The target is a bacterial DUF86 domain-containing protein.

Target sequence: MDNVKNDAYYIKRLKQDLEFVVTHMKNVDIEELNANEVLLDSMLFRMIQISENAKKLSDEYKLHRGNVPWNAIYGLRNRIVHDYGNVDLNVVFETLKPDIPELLEII

Starting binder sequence: GEEARKEQIAKMEKLQEENGDDPDISELVDVLKKMEKEGESDESWDRVFRIIIEGENVELMLKLVLGYVIALDQ

Predicted complex (target, then binder):
Amino acid sequence: MDNVKNDAYYIKRLKQDLEFVVTHMKNVDIEELNANEVLLDSMLFRMIQISENAKKLSDEYKLHRGNVPWNAIYGLRNRIVHDYGNVDLNVVFETLKPDIPELLEII
Amino acid sequence: GEEARKEQIAKMEKLQEENGDDPDISELVDVLKKMEKEGESDESWDRVFRIIIEGENVELMLKLVLGYVIALDQ
């Protein structure tokens, strides 16, 4: 059968990535995130994946799911950068710890 | 800026040369440079994600992708 990537495929990927973040950020504070380069890099990569895969969803799907803040999800990638190639750790932590679990509940 | 941009491109090219035996590193650098120069396409991130999933040196590949996002993406 064909291997078509469609809305169902990208929604499954989005939920998997959101769940991965929730799981791995459990009991993690900002100091632990800063000290664990492997964790930080993995979380930043998931923010990129979530942002880019959300853009792949059809306009029709997004219209039917108007309660989801799609523009905020697209912006997850942009939250990584503070200034001229620096990571904005405070913004990244607030994205990973409270914001992403809220997104998982409504997506 | 332009200087940070040139530095990141040079770093990626150096890593590509140093890891010449790893075709996934080489392909990833080529894809990221093309995305920077020509813009991102519908399939560009799917290709990036596939290379990382199928590759062996995940930590280096993540550093390359993060370097692109942080320094090369406007």

All structures and binding effects described here come from computation, not from measurement.

The first trial applies E59R to the starting binder, which serves as the template until a variant scores above it. Glu59, in binder helix 4, only grazes the target's Val38. The mutation is predicted to be strongly deleterious, and the variant cannot be placed on the target with confidence. So faint a contact does not explain the loss, although the reversal of charge may contribute.

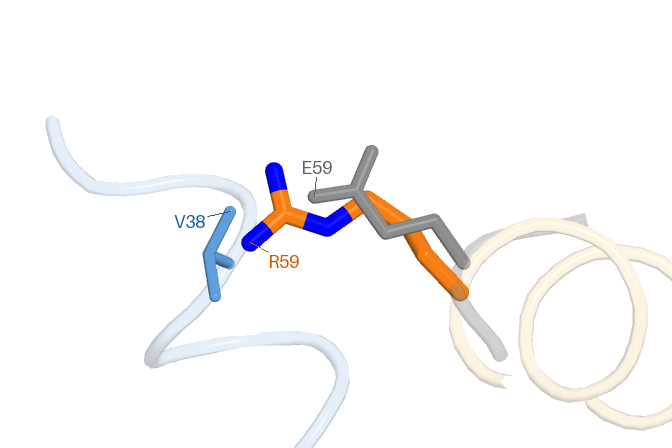
E59R is laid onto the template's pose near target Val38, with the old side chain in gray, the new one in orange and the target in blue. Throughout, dashed lines are the polar contacts of just the one model drawn; some don't hold up in repeat predictions, and the text doesn't count them.

The second trial combines F49W/L62R. Phe49, in binder helix 3, rests against target Phe45, Ile48, Gln49 and Glu52, while Leu62, in helix 4, meets target Asp41 and Phe45. The pair scores far below the template and yields no reliable pose. Larger side chains may crowd the surface around target Phe45, but neither mutation can be blamed alone.

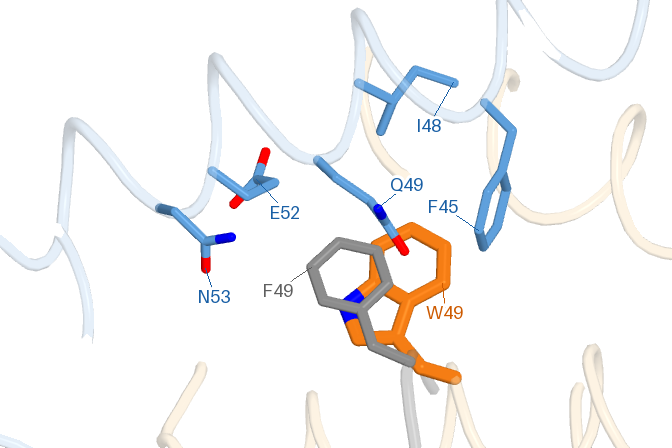
F49W is shown with target Phe45, Ile48, Gln49, Glu52 and Asn53.

The third trial, L62Q, changes only the binder leucine that lies against target Asp41 and Phe45. Predicted affinity is higher, and the variant becomes the template. Gln62 still touches target Phe45, and packing appears elsewhere: binder Asp42, Val69 and Gln74 meet target Lys56, Arg77 and Gly85, respectively. Glutamine plausibly covers the ring with its methylene groups while offering a polar tip better suited to the neighboring acid.

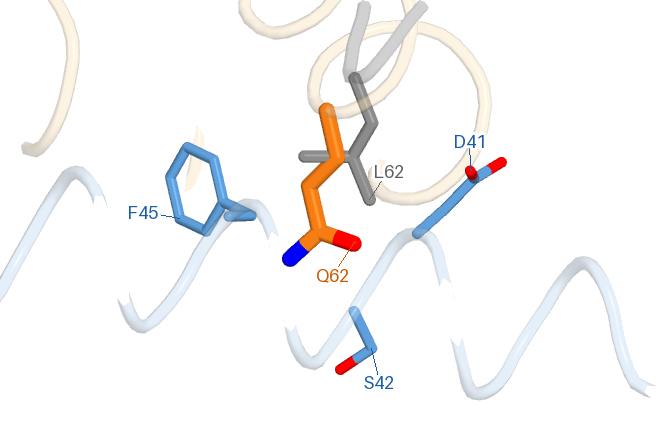
L62Q is shown with target Asp41, Ser42 and Phe45.

In the fourth trial, I53E replaces a helix 3 isoleucine that scarcely reaches target Arg13. The mutation is predicted to be beneficial and is carried forward. Glu53 forms a salt bridge with that arginine, so the gain probably comes from giving a positive target group a complementary partner in place of a hydrocarbon.

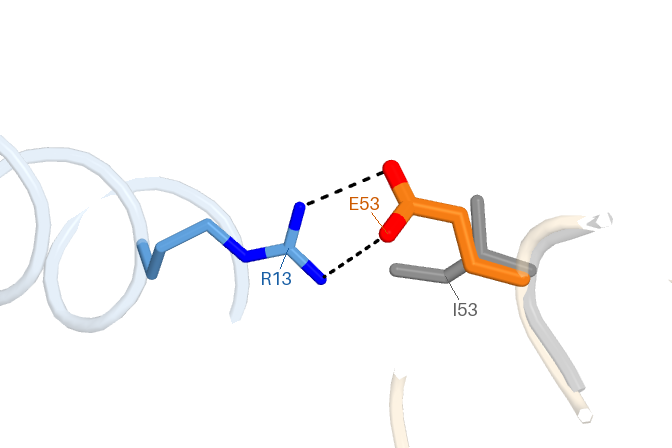
I53E appears beside target Arg13.

The fifth trial makes W45N in helix 3, where the binder's tryptophan lies across target Ile48 and Glu52. The variant scores far below the template. Asn45 makes a hydrogen bond to target Glu52 but no longer packs against Ile48. A small polar group apparently cannot make up for the broad surface that the indole ring buries.

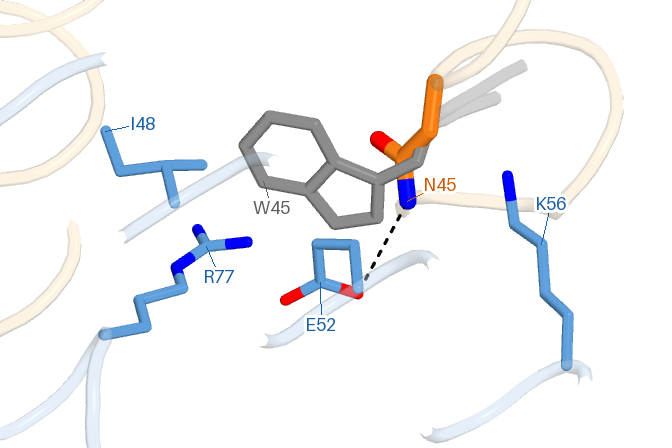
W45N is drawn among target Ile48, Glu52, Lys56 and Arg77.

The sixth trial, Q62S, shortens the binder glutamine that leans on target Phe45. It is predicted to be very harmful, and Gln62 stays. Ser62 still touches the same ring, so the contacts alone do not account for the result. Since both leucine and glutamine fare better, the position may need a side chain of some length, for which polarity is no substitute.

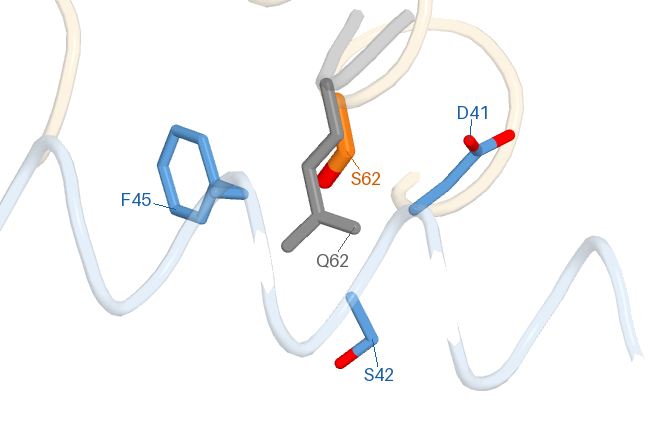
Q62S is shown with target Asp41, Ser42 and Phe45.

In the seventh trial, F49M replaces the binder ring that now contacts target Phe45, Gln49, Glu52 and Asn53. Predicted affinity is lower. Met49 keeps only target Phe45 and Gln49 as partners, and binder Asp42 stops packing against target Lys56. A flexible chain may fit this partly polar surface less well than a flat, rigid ring.

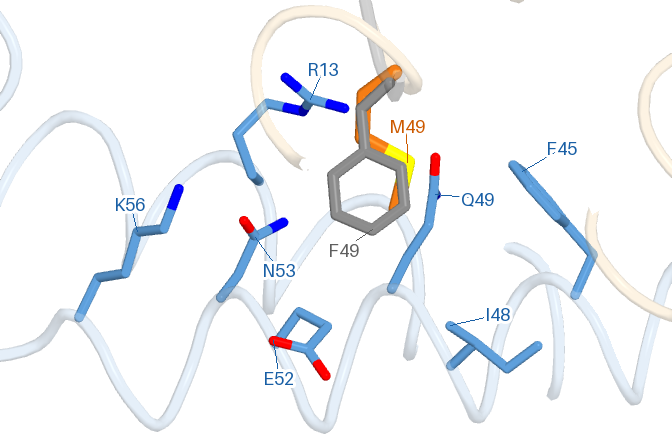
F49M is drawn with target residues including Phe45, Gln49, Glu52 and Asn53.

The eighth trial introduces E40Y/D42Y. Glu40, in a binder loop, pairs with target Arg77 while sitting near the like-charged Glu52. Asp42, in helix 3, packs against target Lys56 and hydrogen-bonds to it through the backbone. The combination is predicted to be severely deleterious, and no dependable model of the complex emerges. Loss of the salt bridge, or the bulk of the new rings, could be responsible.

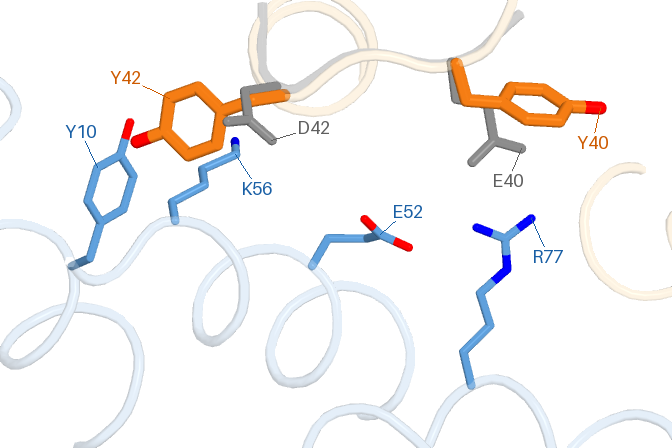
E40Y/D42Y is laid onto the template's pose with target Tyr10, Glu52, Lys56 and Arg77.

The ninth trial, L66V, alters a helix 4 leucine in contact with target Asp41 and Leu44. The variant scores above the template and replaces it. Val66 sits against target Leu44 and Phe45, and binder Lys63 gains packing with target Asp41. The shorter, branched side chain seems to direct its nonpolar surface toward nonpolar partners, leaving the acid to the lysine.

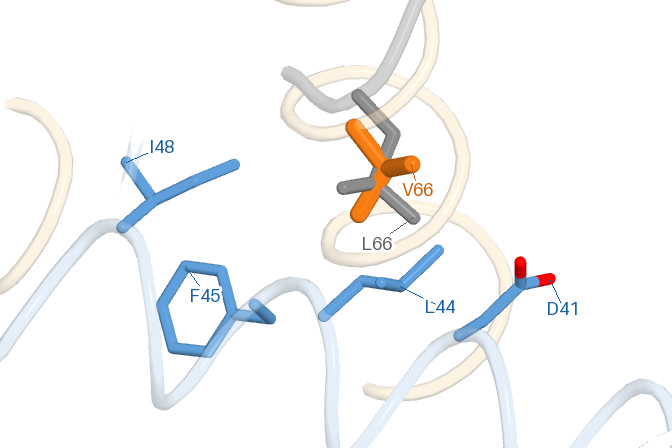
L66V is shown with target Asp41, Leu44, Phe45 and Ile48.

The tenth trial pairs F49L/V66I. In the template, binder Phe49 touches target Phe45, Gln49 and Glu52, and binder Val66 touches target Leu44 and Phe45. The pair is predicted to be harmful. Leu49 loses target Glu52, while Ile66 trades target Phe45 for Asp41, as though reverting to leucine. Binder Val65 gains target Ile48, but binder Glu59 and Val69 lose their packing with target Val38 and Arg77. Either mutation, or both, may carry the cost.

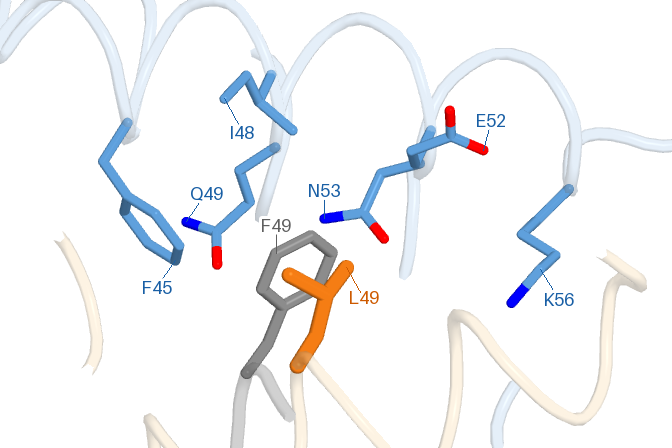
F49L is drawn with target residues including Phe45, Ile48, Gln49 and Glu52.

The eleventh trial, F49S, puts serine in place of the same binder ring, which lies against target Phe45, Gln49 and Glu52. The mutation is predicted to be neutral, and the template keeps Phe49. Ser49 gives up the packing but forms a hydrogen bond with target Gln49. An aromatic ring is therefore not essential: a polar bond may compensate in a way that the partial packing of methionine or leucine does not.

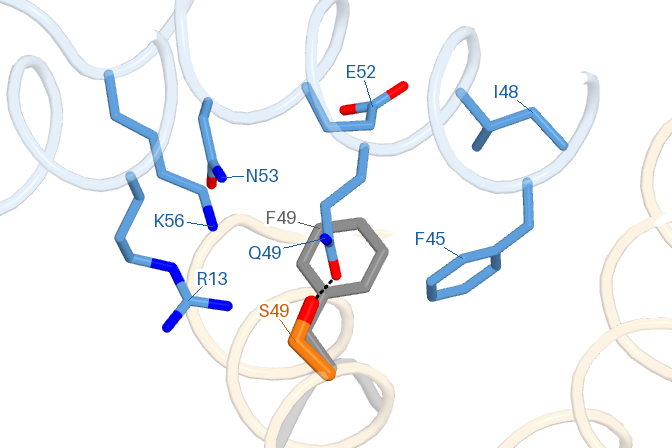
F49S appears among target residues including Phe45, Gln49, Glu52 and Asn53.

In the twelfth trial, V66R changes the binder valine lodged against target Leu44 and Phe45. Predicted affinity is much lower. Arg66 forms a salt bridge with target Asp41 and still touches Leu44, but the Phe45 contact is gone. Fitting a long, charged side chain into this nonpolar patch probably costs more than the ion pair returns.

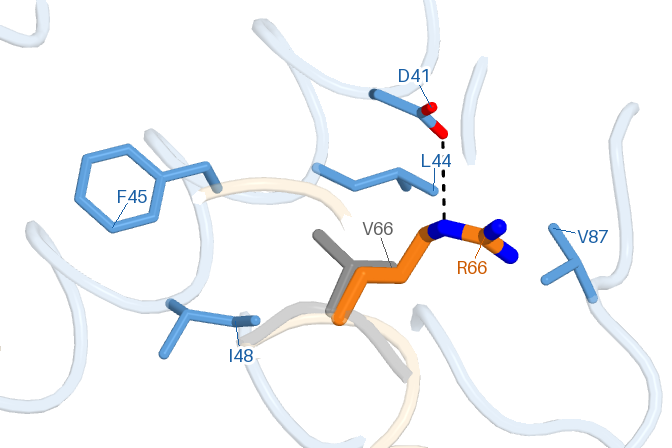
V66R is shown with target Asp41, Leu44, Phe45, Ile48 and Val87.

The thirteenth trial makes D42P/D46K in helix 3. Binder Asp42 has packing and a backbone hydrogen bond with target Lys56, while binder Asp46 forms a salt bridge with that lysine and a hydrogen bond with target Tyr10. The variant scores level with the template and is not adopted. Pro42 still rests on the lysine, Lys46 only brushes the tyrosine, and binder Gln74 gains a hydrogen bond to the backbone of target Gly85. The lost polar bonds may be worth little, or the new one may offset them.

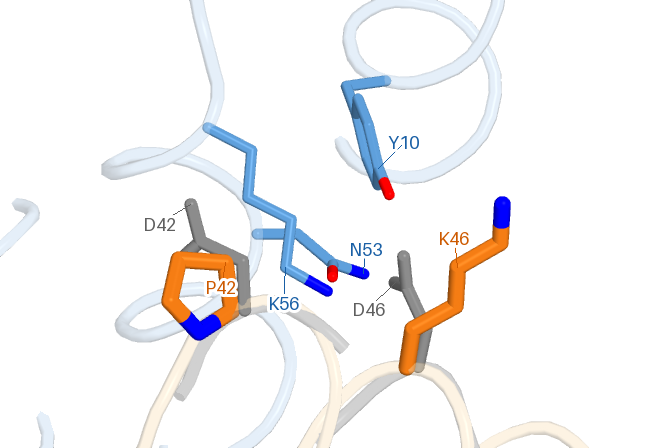
D42P/D46K is drawn with target Tyr10, Asn53 and Lys56.

The fourteenth trial, R50D/L72M, changes binder Arg50 in helix 3 and Leu72 in helix 4, neither of which contacts the target consistently. The pair is predicted to be helpful, and both mutations enter the template. Asp50 forms a salt bridge with target Lys5, Met72 just reaches target Arg77, and binder Ile70 loses contact with target Ile80. Turning a positive charge into a negative one near the lysine is the likelier explanation, although neither mutation is tested alone.

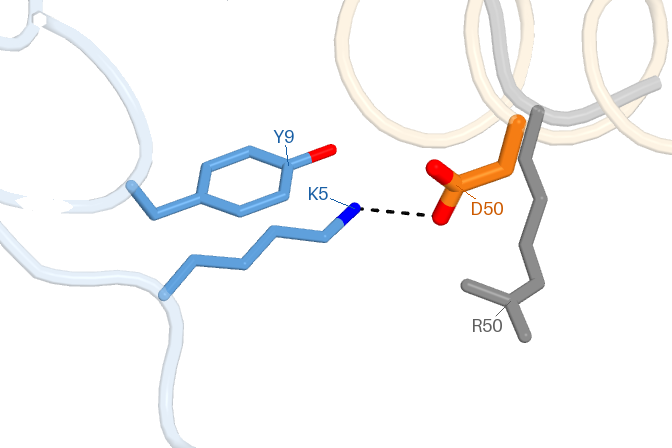
R50D appears with target Lys5 and Tyr9.

The fifteenth trial combines D42R/E53N, changing the binder aspartate that lies against target Lys56 and the glutamate paired with target Arg13. It is predicted to be harmless but brings no gain, so the template stands. Arg42 packs against the lysine and hydrogen-bonds to its backbone, while Asn53 hydrogen-bonds to the target arginine. Each partner remains engaged, which may be why so little changes.

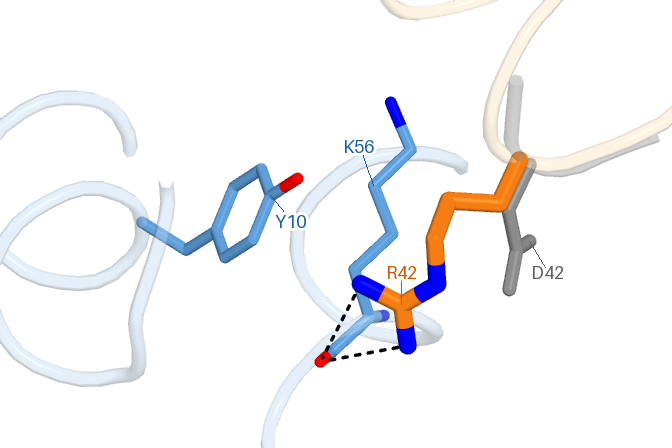
D42R is shown with target Tyr10 and Lys56.

In the sixteenth trial, I52L/V69M alters binder Ile52, which meets target Phe45 from helix 3, and binder Val69, which meets target Ile48 and Arg77 from helix 4. The variant scores below the template. Both new residues keep the same partners, and binder Gln62 additionally touches target Ser42. These contacts offer no clear reason for the decline, though a poorer match of shapes is possible.

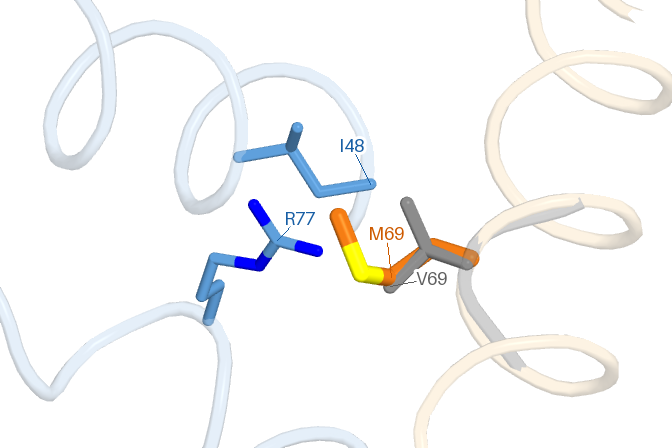
V69M is drawn with target Ile48 and Arg77.

The seventeenth trial makes I52V/K63R. Binder Ile52 rests on target Phe45, and Lys63, in helix 4, forms salt bridges with target Glu37 and Asp41. Predicted affinity is essentially unchanged, and neither mutation is kept. Val52 preserves the contact with the ring, while Arg63 pairs with and packs against target Asp41 but loses Glu37. Retaining a branched nonpolar residue and a positive charge appears to be enough.

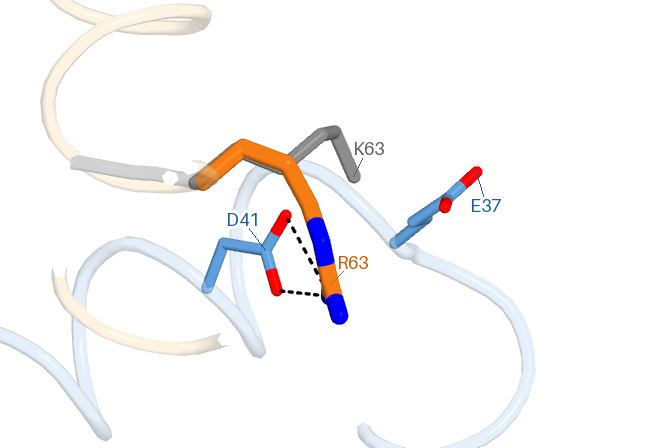
K63R appears beside target Glu37 and Asp41.

The eighteenth trial, D50E, lengthens the binder acid paired with target Lys5. The mutation is predicted to be neutral, and Asp50 remains. Glu50 makes the same salt bridge, suggesting that the flexible lysine, which sits in a target loop, can accommodate either length.

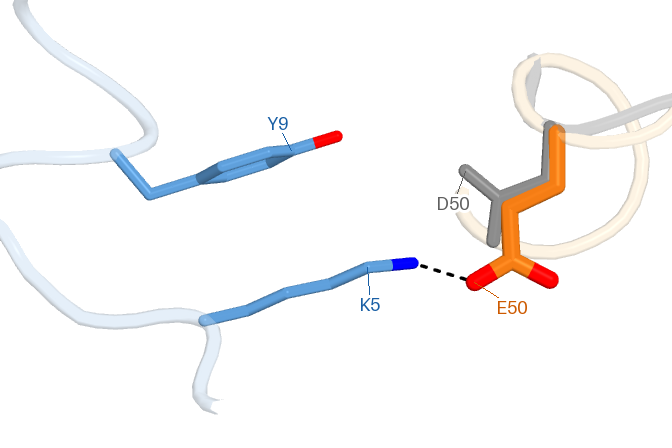
D50E is shown with target Lys5 and Tyr9.

The nineteenth trial makes I70M in helix 4, where the binder's isoleucine touches target Val81 and Val87. The variant scores about the same as the template, which retains Ile70. Met70 keeps these contacts and also reaches target Asn86. This target loop seems to accept either nonpolar shape, with no evident reward for the added contact.

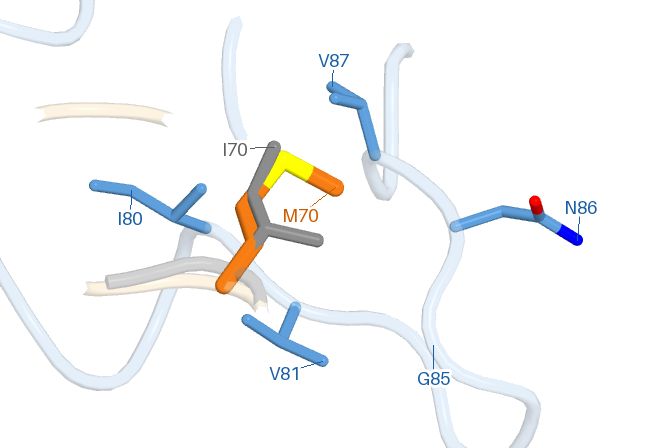
I70M is drawn with target Ile80, Val81, Gly85, Asn86 and Val87.

The best design of the series is the template established in the fourteenth trial, carrying R50D/I53E/L62Q/L66V/L72M. Its predicted affinity is far higher than that of the starting binder, and its interface is modelled with confidence.

Final binder sequence: GEEARKEQIAKMEKLQEENGDDPDISELVDVLKKMEKEGESDESWDRVFDIIEEGENVELMQKLVVGYVIAMDQ

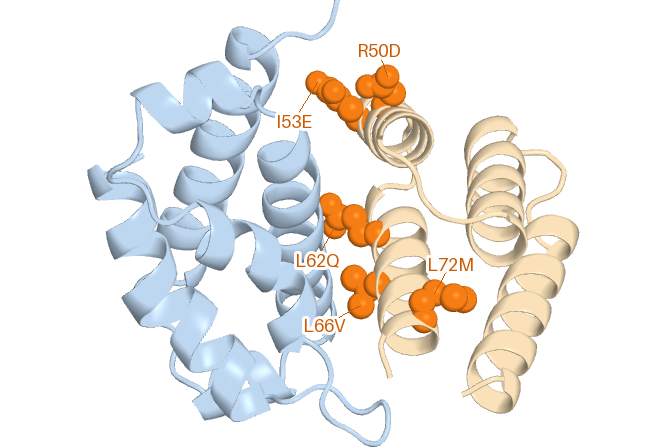
The final complex is shown with the target in pale blue, the binder in pale orange and the side chains that differ from the start as orange spheres.

Against this target, the predictions favor a binder whose helices 3 and 4 cover the nonpolar patch of target Leu44, Phe45 and Ile48. On the binder, that means a broad tryptophan at 45, a compact valine at 66 and glutamine at 62, supported by branched nonpolar residues at 52, 65 and 69. Position 49 does about equally well with phenylalanine or a hydrogen-bonding serine, and position 70 with isoleucine or methionine.

Around this core, the predictions favor complementary charges. Binder Glu53 facing target Arg13 has the most direct support, and an acid of either length suits position 50, opposite target Lys5. The best design also keeps a positive residue at 63 toward target Asp41, and binder Glu40 and Asp73 toward target Arg77, though their separate contributions are untested. Binder positions 42 and 46 appear more permissive.

The predictions argue against asparagine at binder position 45, methionine at 49, serine at 62 and arginine at 59 or 66. They also disfavor F49W/L62R, E40Y/D42Y, F49L/V66I and I52L/V69M as combinations. In general, a new polar bond is expected to help where it engages a charged target residue that is otherwise poorly partnered, and at best to break even where it displaces packing at the center of the interface.